Editing a minibinder against a core-binding domain

The starting design is an 86-residue minibinder that lays its first helix and fourth strand against a core-binding (CB) domain-containing protein from Pseudonocardiaceae. All structures and effects on binding here are computed predictions, not measurements.

Target: MTVGQWLDIWLATRHAIRPATQRIYTQLVRDYVKPGLGNVALTELTIGRVQAMFTSLLRANATRVRPLSATTLQRIREVLRAALNGAIRRG

Starting design: PKDFMDLLEDFLEELEANPNLTFEKAEEIAKKFYERAKENGVDLGEYSVRREIDPKTGSPIVVFEFRIQIVIYDLDTGDIDLRPNQ

Predicted complex (target, then binder):
Amino acid sequence: MTVGQWLDIWLATRHAIRPATQRIYTQLVRDYVKPGLGNVALTELTIGRVQAMFTSLLRANATRVRPLSATTLQRIREVLRAALNGAIRRG
Amino acid sequence: PKDFMDLLEDFLEELEANPNLTFEKAEEIAKKFYERAKENGVDLGEYSVRREIDPKTGSPIVVFEFRIQIVIYDLDTGDIDLRPNQ
Repeated sequence: MTVGQWLDIWLATRHAIRPATQRIYTQLVRDYVKPGLGNVALTELTIGRVQAMFTSLLRANATRVRPLSATTLQRIREVLRAALNGAIRRG
Repeated sequence: PKDFMDLLEDFLEELEANPNLTFEKAEEIAKKFYERAKENGVDLGEYSVRREIDPKTGSPIVVFEFRIQIVIYDLDTGDIDLRPNQ
């Protein structure tokens, strides 16, 4: 199972969140998490891989015409943390 | 104070609450979002609200363009699509 496959499962099984929140999480996962981590096997995921993904995102953000704010970057971290905590509970 | 994502959630909920959305109502909702953002110190940029035809589907759509976010509302179905604005 890849991180991307788990993220799709996690998003699909979120029942206690508002539809708007679900749309936002789906976008954040699709656009900012899956490109760097989506193909990593869940059993091979490390803190170092997660940190590398965020380092790459920060470097790319520095070159954007419209940089993401710090609060948006923090929201991406929070979504990933919540999803990965769900994987720990499952396993 | 609310951040961008909190305000975006409120904006999307307001769109979802209007299943027969008109362009005029879409403009009102976007203006409300912009004013709330100003109150919270969030920069939405020089936003725009445009009515277009989706070239893939032929459906009339409303395109909301903000600094880091594009929101597309399908006037036929009520579907909402989110895209980054880079």

The binder's helix sets M5, L8 and L12 against the target, while its acidic side chains pair with target R18, R23 and R75. Each round edits the baseline, the best design so far.

Binder L82, on the fourth strand, rests against target R23, I24 and Q27, and its neighbour R83 makes a backbone hydrogen bond to that glutamine. Is binding gained or reduced with L82R/R83Q? Greatly reduced, in the prediction. No reliable bound arrangement emerges, perhaps because a positive charge replaces leucine beside target arginines.

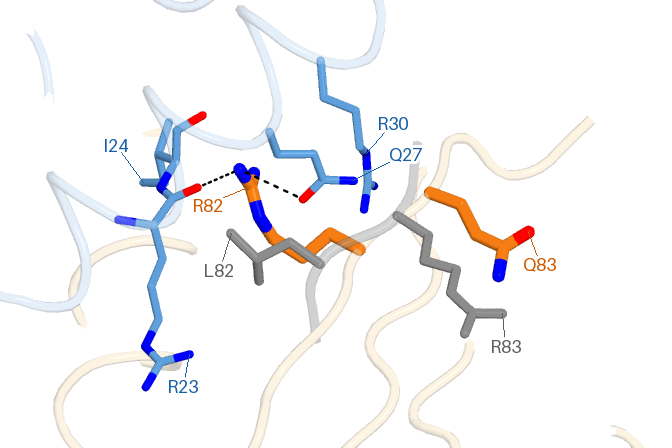
L82R/R83Q near target R23, I24, Q27 and R30, with old side chains gray, new ones orange and target residues blue. Throughout, dashed lines are the polar contacts of just the one model drawn; the text goes by what most predictions agree on, which may be fewer bonds.

What does F4Y/I68P do to affinity, given that binder F4 grazes target T72 and loop residue I68 lies against target R66, L68 and T72? Predicted affinity holds steady, and the baseline stays. Tyrosine makes only glancing contact and proline loses the loop's packing, which suggests that packing is dispensable.

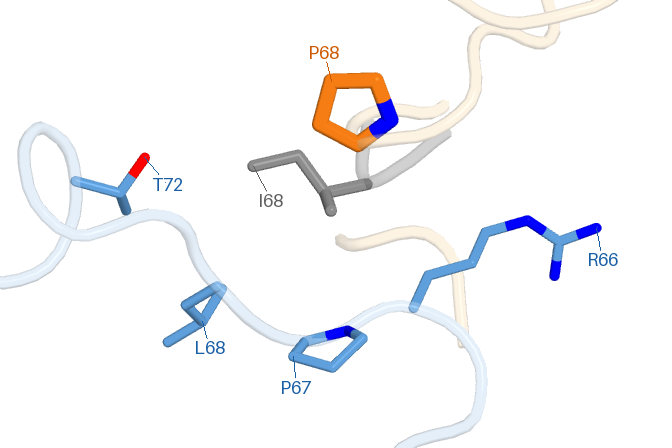
I68P beside target R66, P67, L68 and T72.

I68D/N85Q changes the same isoleucine and binder N85, which leans on target R66 from the tail. Is this a worse binder than the baseline? Yes, it is predicted to bind worse. Aspartate hydrogen-bonds to target S69 and T72, and glutamine gains a backbone bond to target R64, but lost bonds to target P67 and Q27 may outweigh these.

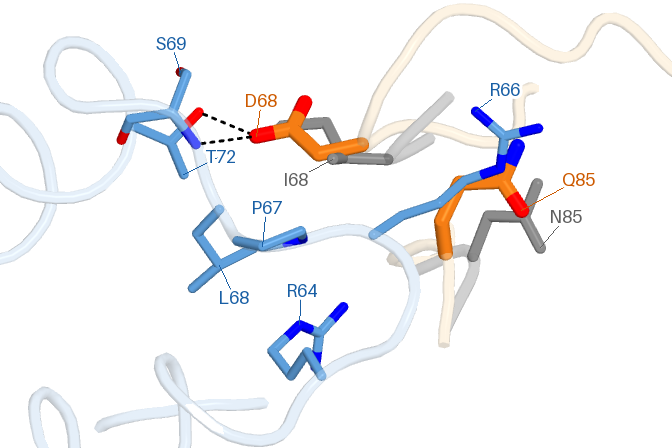
I68D/N85Q with target R64, R66, S69 and T72.

Is binding gained or reduced with L82S/N85W, replacing the leucine on target R23, I24 and Q27 and the asparagine on target R66? Predicted binding falls sharply, leaving no trustworthy placement. Serine may be too small and polar to stand in for leucine, though the bulky tryptophan could also contribute.

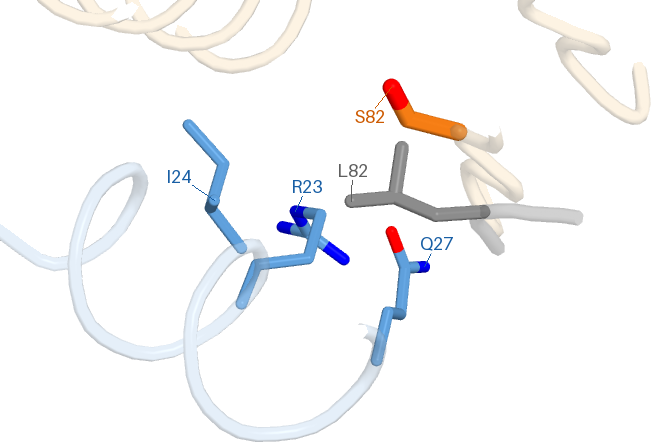
L82S beside target R23, I24 and Q27.

Binder Q69, on the third strand, hydrogen-bonds to target Q27, while binder N85 meets target R66. What does Q69H/N85D do to affinity? It lowers predicted affinity greatly. The complex is too uncertain to read, but histidine may fail to reproduce glutamine's bonding geometry.

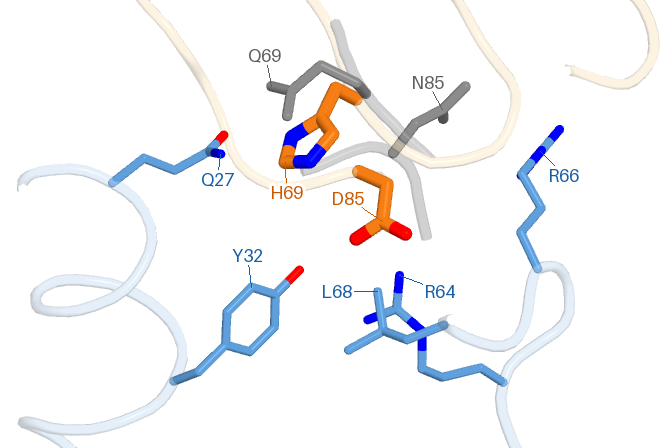
Q69H/N85D laid onto the earlier design's pose, near target Q27, R64 and R66.

Binder M5, in the first helix, touches target T72 and R75; K31, in the binder's second helix, makes no lasting contact. Is the binder worse than the baseline after M5Y/K31R? No, it is predicted to bind far better, and becomes the baseline. Tyrosine keeps methionine's partners, adds target I24, L28 and T71, and hydrogen-bonds to target T72. Its broad ring probably fills this surface better, although the remote K31R is not tested separately.

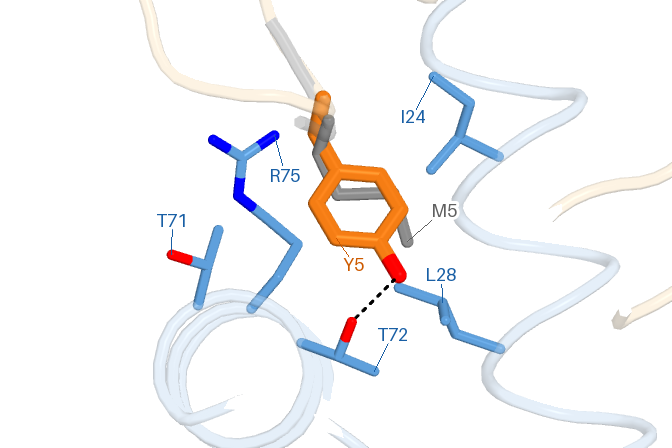
M5Y among target I24, L28, T71, T72 and R75.

Binder loop residue D3 touches target T71 and forms a salt bridge with target R75; binder N85 still meets target R66. Is binding gained or reduced with D3Y/N85K? Much reduced, as modelled. The new tyrosine finds no stable partner, lysine sits near positive target R66, and binder Y5 loses its hydrogen bond. Poorer charge matching is a likely cause.

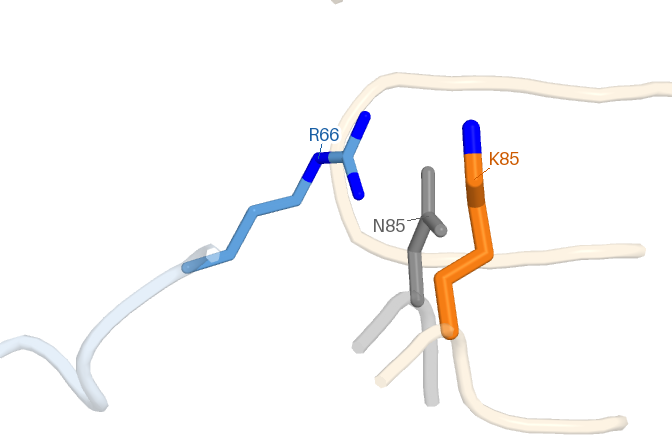
N85K beside target R66.

What does Q69F/N85Y do to affinity, putting rings where binder amides meet target Q27 and R66? Computed affinity drops steeply, with no convincing complex. Phenylalanine's side chain cannot hydrogen-bond to target Q27, which may explain part of the loss.

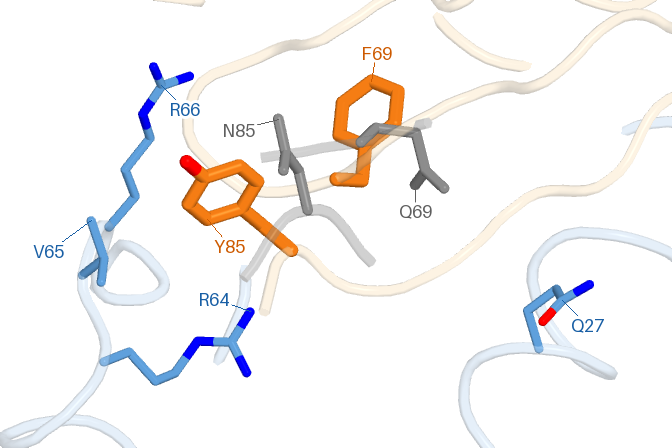
Q69F/N85Y with target Q27, R64, V65 and R66.

Binder Y5 spans the patch around target L28 and T72, and binder L82 covers target R23, I24 and Q27. Does Y5Q/L82F make a worse binder than the baseline? Yes, far worse by prediction, and its placement is uncertain. Glutamine gives up the aromatic surface, and phenylalanine may fit leucine's space poorly; either could be responsible.

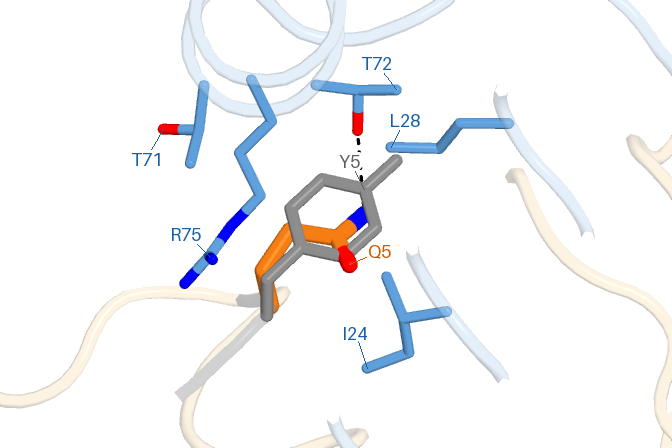
Y5Q among target I24, L28, T72 and R75.

Binder L8 contacts target I24 from the first helix, and binder R83 has a backbone bond to target Q27. Is binding gained or reduced with L8I/R83D? Predicted binding is heavily reduced. Yet isoleucine keeps its contact, aspartate pairs with target R30, and binder E9 gains a salt bridge to target R75. These contacts do not explain the loss.

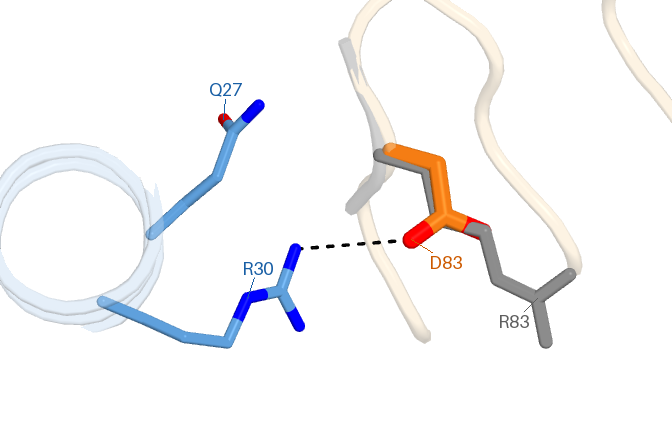
R83D near target Q27 and R30.

What does L82T/P84G do to affinity, replacing the strand's leucine on target R23, I24 and Q27 and its proline on target D31? It cuts expected affinity severely. Threonine hydrogen-bonds to target Q27, glycine only brushes target R30, and the binder shifts, breaking its D3 salt bridge. Less nonpolar packing and a looser strand may both matter.

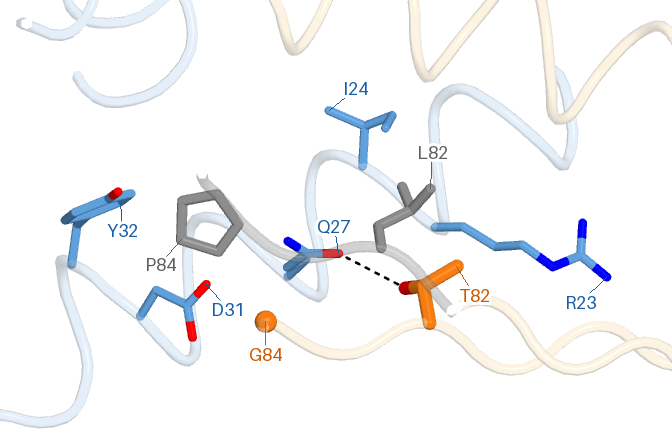
L82T/P84G with target R23, I24, Q27 and D31.

Y5H/E65Q alters the tyrosine around target L28 and T72 and a second-strand glutamate that skims target R66. Is this binder worse than the baseline? No, predicted binding is about the same, and the edits are dropped. Histidine retains target I24, T72 and R75, while the binder's R67 and I68 regain loop contacts, possibly compensating for the smaller ring.

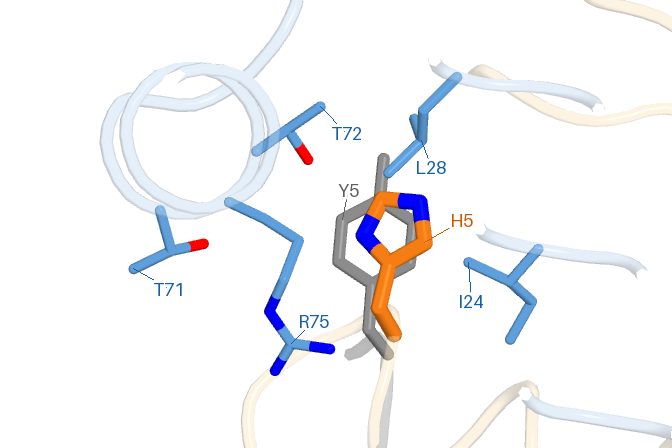
Y5H among target I24, L28, T72 and R75.

Binder F23, in the second helix, has no regular target partner, and binder I68 now only grazes target T72. Is binding gained or reduced with F23L/I68N? Gained, the prediction says, and both edits enter the baseline. Leucine stays out of the interface and asparagine merely brushes target R66 and P67, so the contacts leave the gain unexplained.

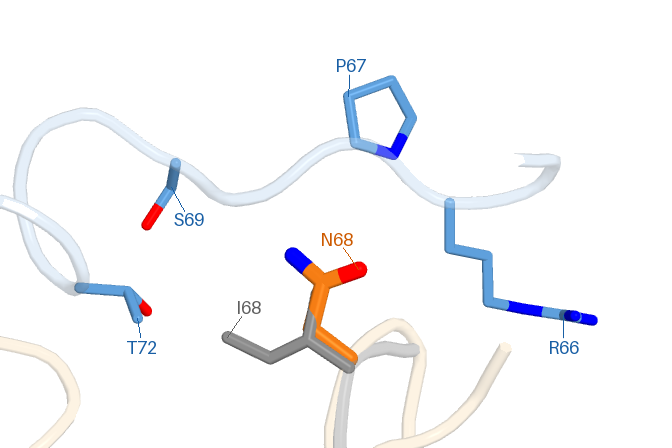
I68N near target R66, P67, S69 and T72.

In the first helix, binder L12 rests on target A20 and I24, and binder E16 pairs with target R23. What does L12V/E16R do to affinity? Nothing meaningful in the prediction, so the baseline stands. Valine keeps target A20, arginine lies against target P19, and the binder shifts. New bonds from its D3 to target S69 may offset the lost salt bridges.

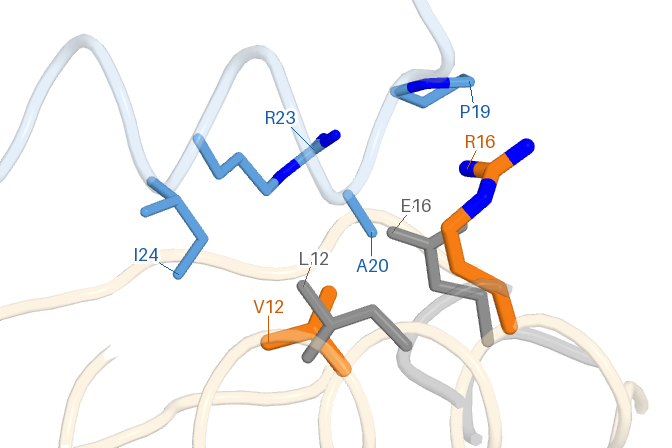
L12V/E16R with target P19, A20, R23 and I24.

Is the binder worse than the baseline after L12R/E16K, which replaces that same nonpolar contact and salt bridge? Yes, it is expected to bind far worse, with no dependable arrangement. Since the previous round tolerates a positive residue at binder position 16, the likelier culprit is arginine facing nonpolar target A20 and I24.

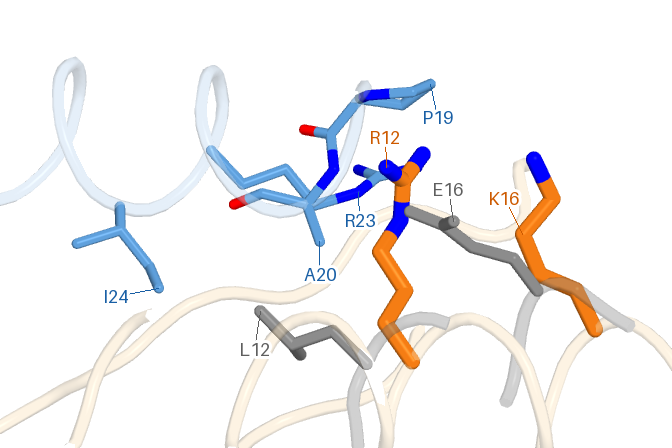
L12R/E16K laid onto the earlier design's pose, near target A20, R23 and I24.

In the binder's loop, R67 makes a backbone bond to target R66, and its neighbour N68 lightly touches target R66 and P67. Is binding gained or reduced with R67E/N68D? Reduced, as computed. The backbone bond survives and aspartate skims target P67 and S69, offering no clear cause, though both rounds with aspartate here lose ground.

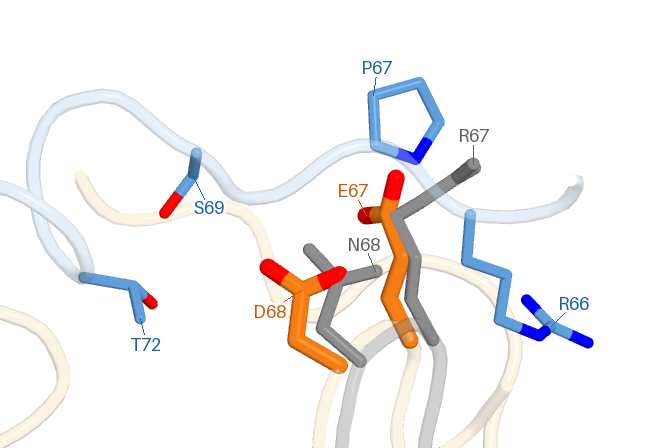
R67E/N68D beside target R66, P67, S69 and T72.

Binder F4 scarcely reaches target T71, while E13, along the same binder helix, pairs with target R18. What does F4K/E13D do to affinity? It raises predicted affinity, giving a new baseline. Lysine has no lasting contact, and aspartate keeps the salt bridge. The binder shifts, its D3 trading target T71 and R75 for L68 and S69. The shorter acid may encourage this seating, but neither edit is isolated.

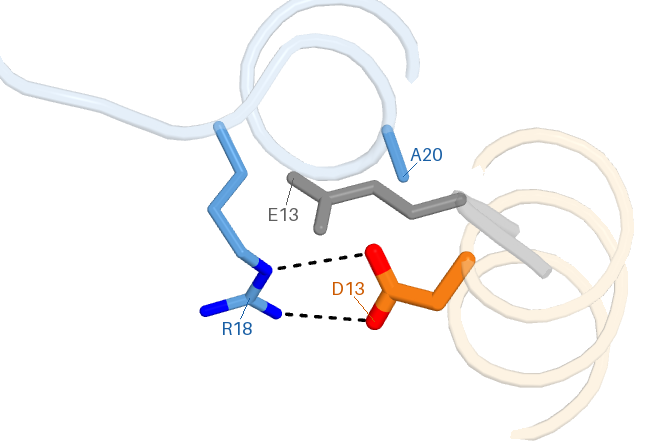
E13D near target R18 and A20.

From the first helix, binder D6 now hydrogen-bonds to target S69, and binder E16 touches target P19 and pairs with target R23. Does D6E/E16L leave a worse binder than the baseline? Yes, far worse in the prediction. The binder sits differently, with glutamate grazing target R18 and leucine against target P19, A20 and R23. Losing both polar anchors is a plausible reason.

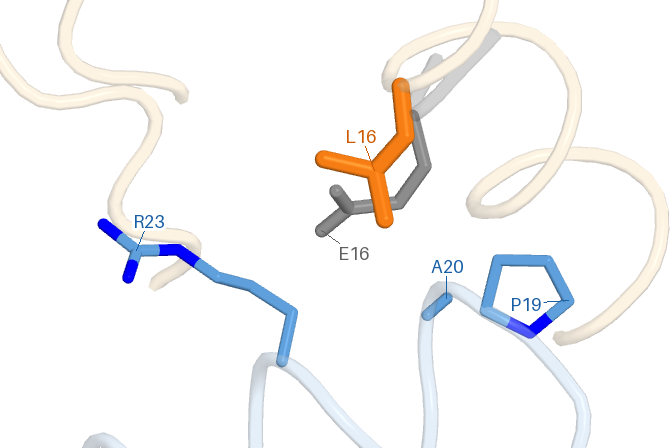
E16L near target P19, A20 and R23, with the old binder laid onto the new pose.

The best design carries F4K/M5Y/E13D/F23L/K31R/I68N. It is predicted to bind far better than the start, with a confidently modelled interface.

Final design: PKDKYDLLEDFLDELEANPNLTLEKAEEIARKFYERAKENGVDLGEYSVRREIDPKTGSPIVVFEFRNQIVIYDLDTGDIDLRPNQ

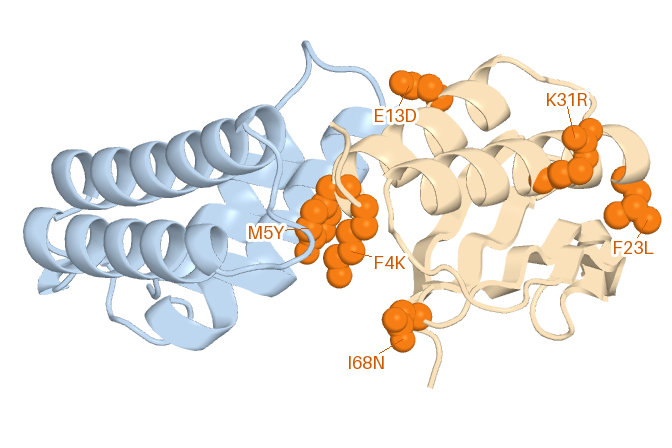
The final complex, target pale blue and binder pale orange, with side chains that differ from the start as orange spheres.

So what does this target want? The predictions favor a ring at binder position 5, where tyrosine ends up against target L28, Y32, L68 and T72 and hydrogen-bonds to target D31. They favor nonpolar side chains at binder positions 8 and 12, over target I24 and A20, with acids around them: binder D3 and D6 bond to target S69, and binder E9, D13 and E16 pair with the target's arginines.

Beyond the helix, they favor keeping binder Q69 on target Q27 and binder I80 and L82 on target R23. Every replacement of Q69 or L82 fares badly, although always alongside another edit. They also argue against arginine at binder position 12, aspartate at 68 and changes at 85, and against assuming that an extra hydrogen bond or salt bridge makes a better design.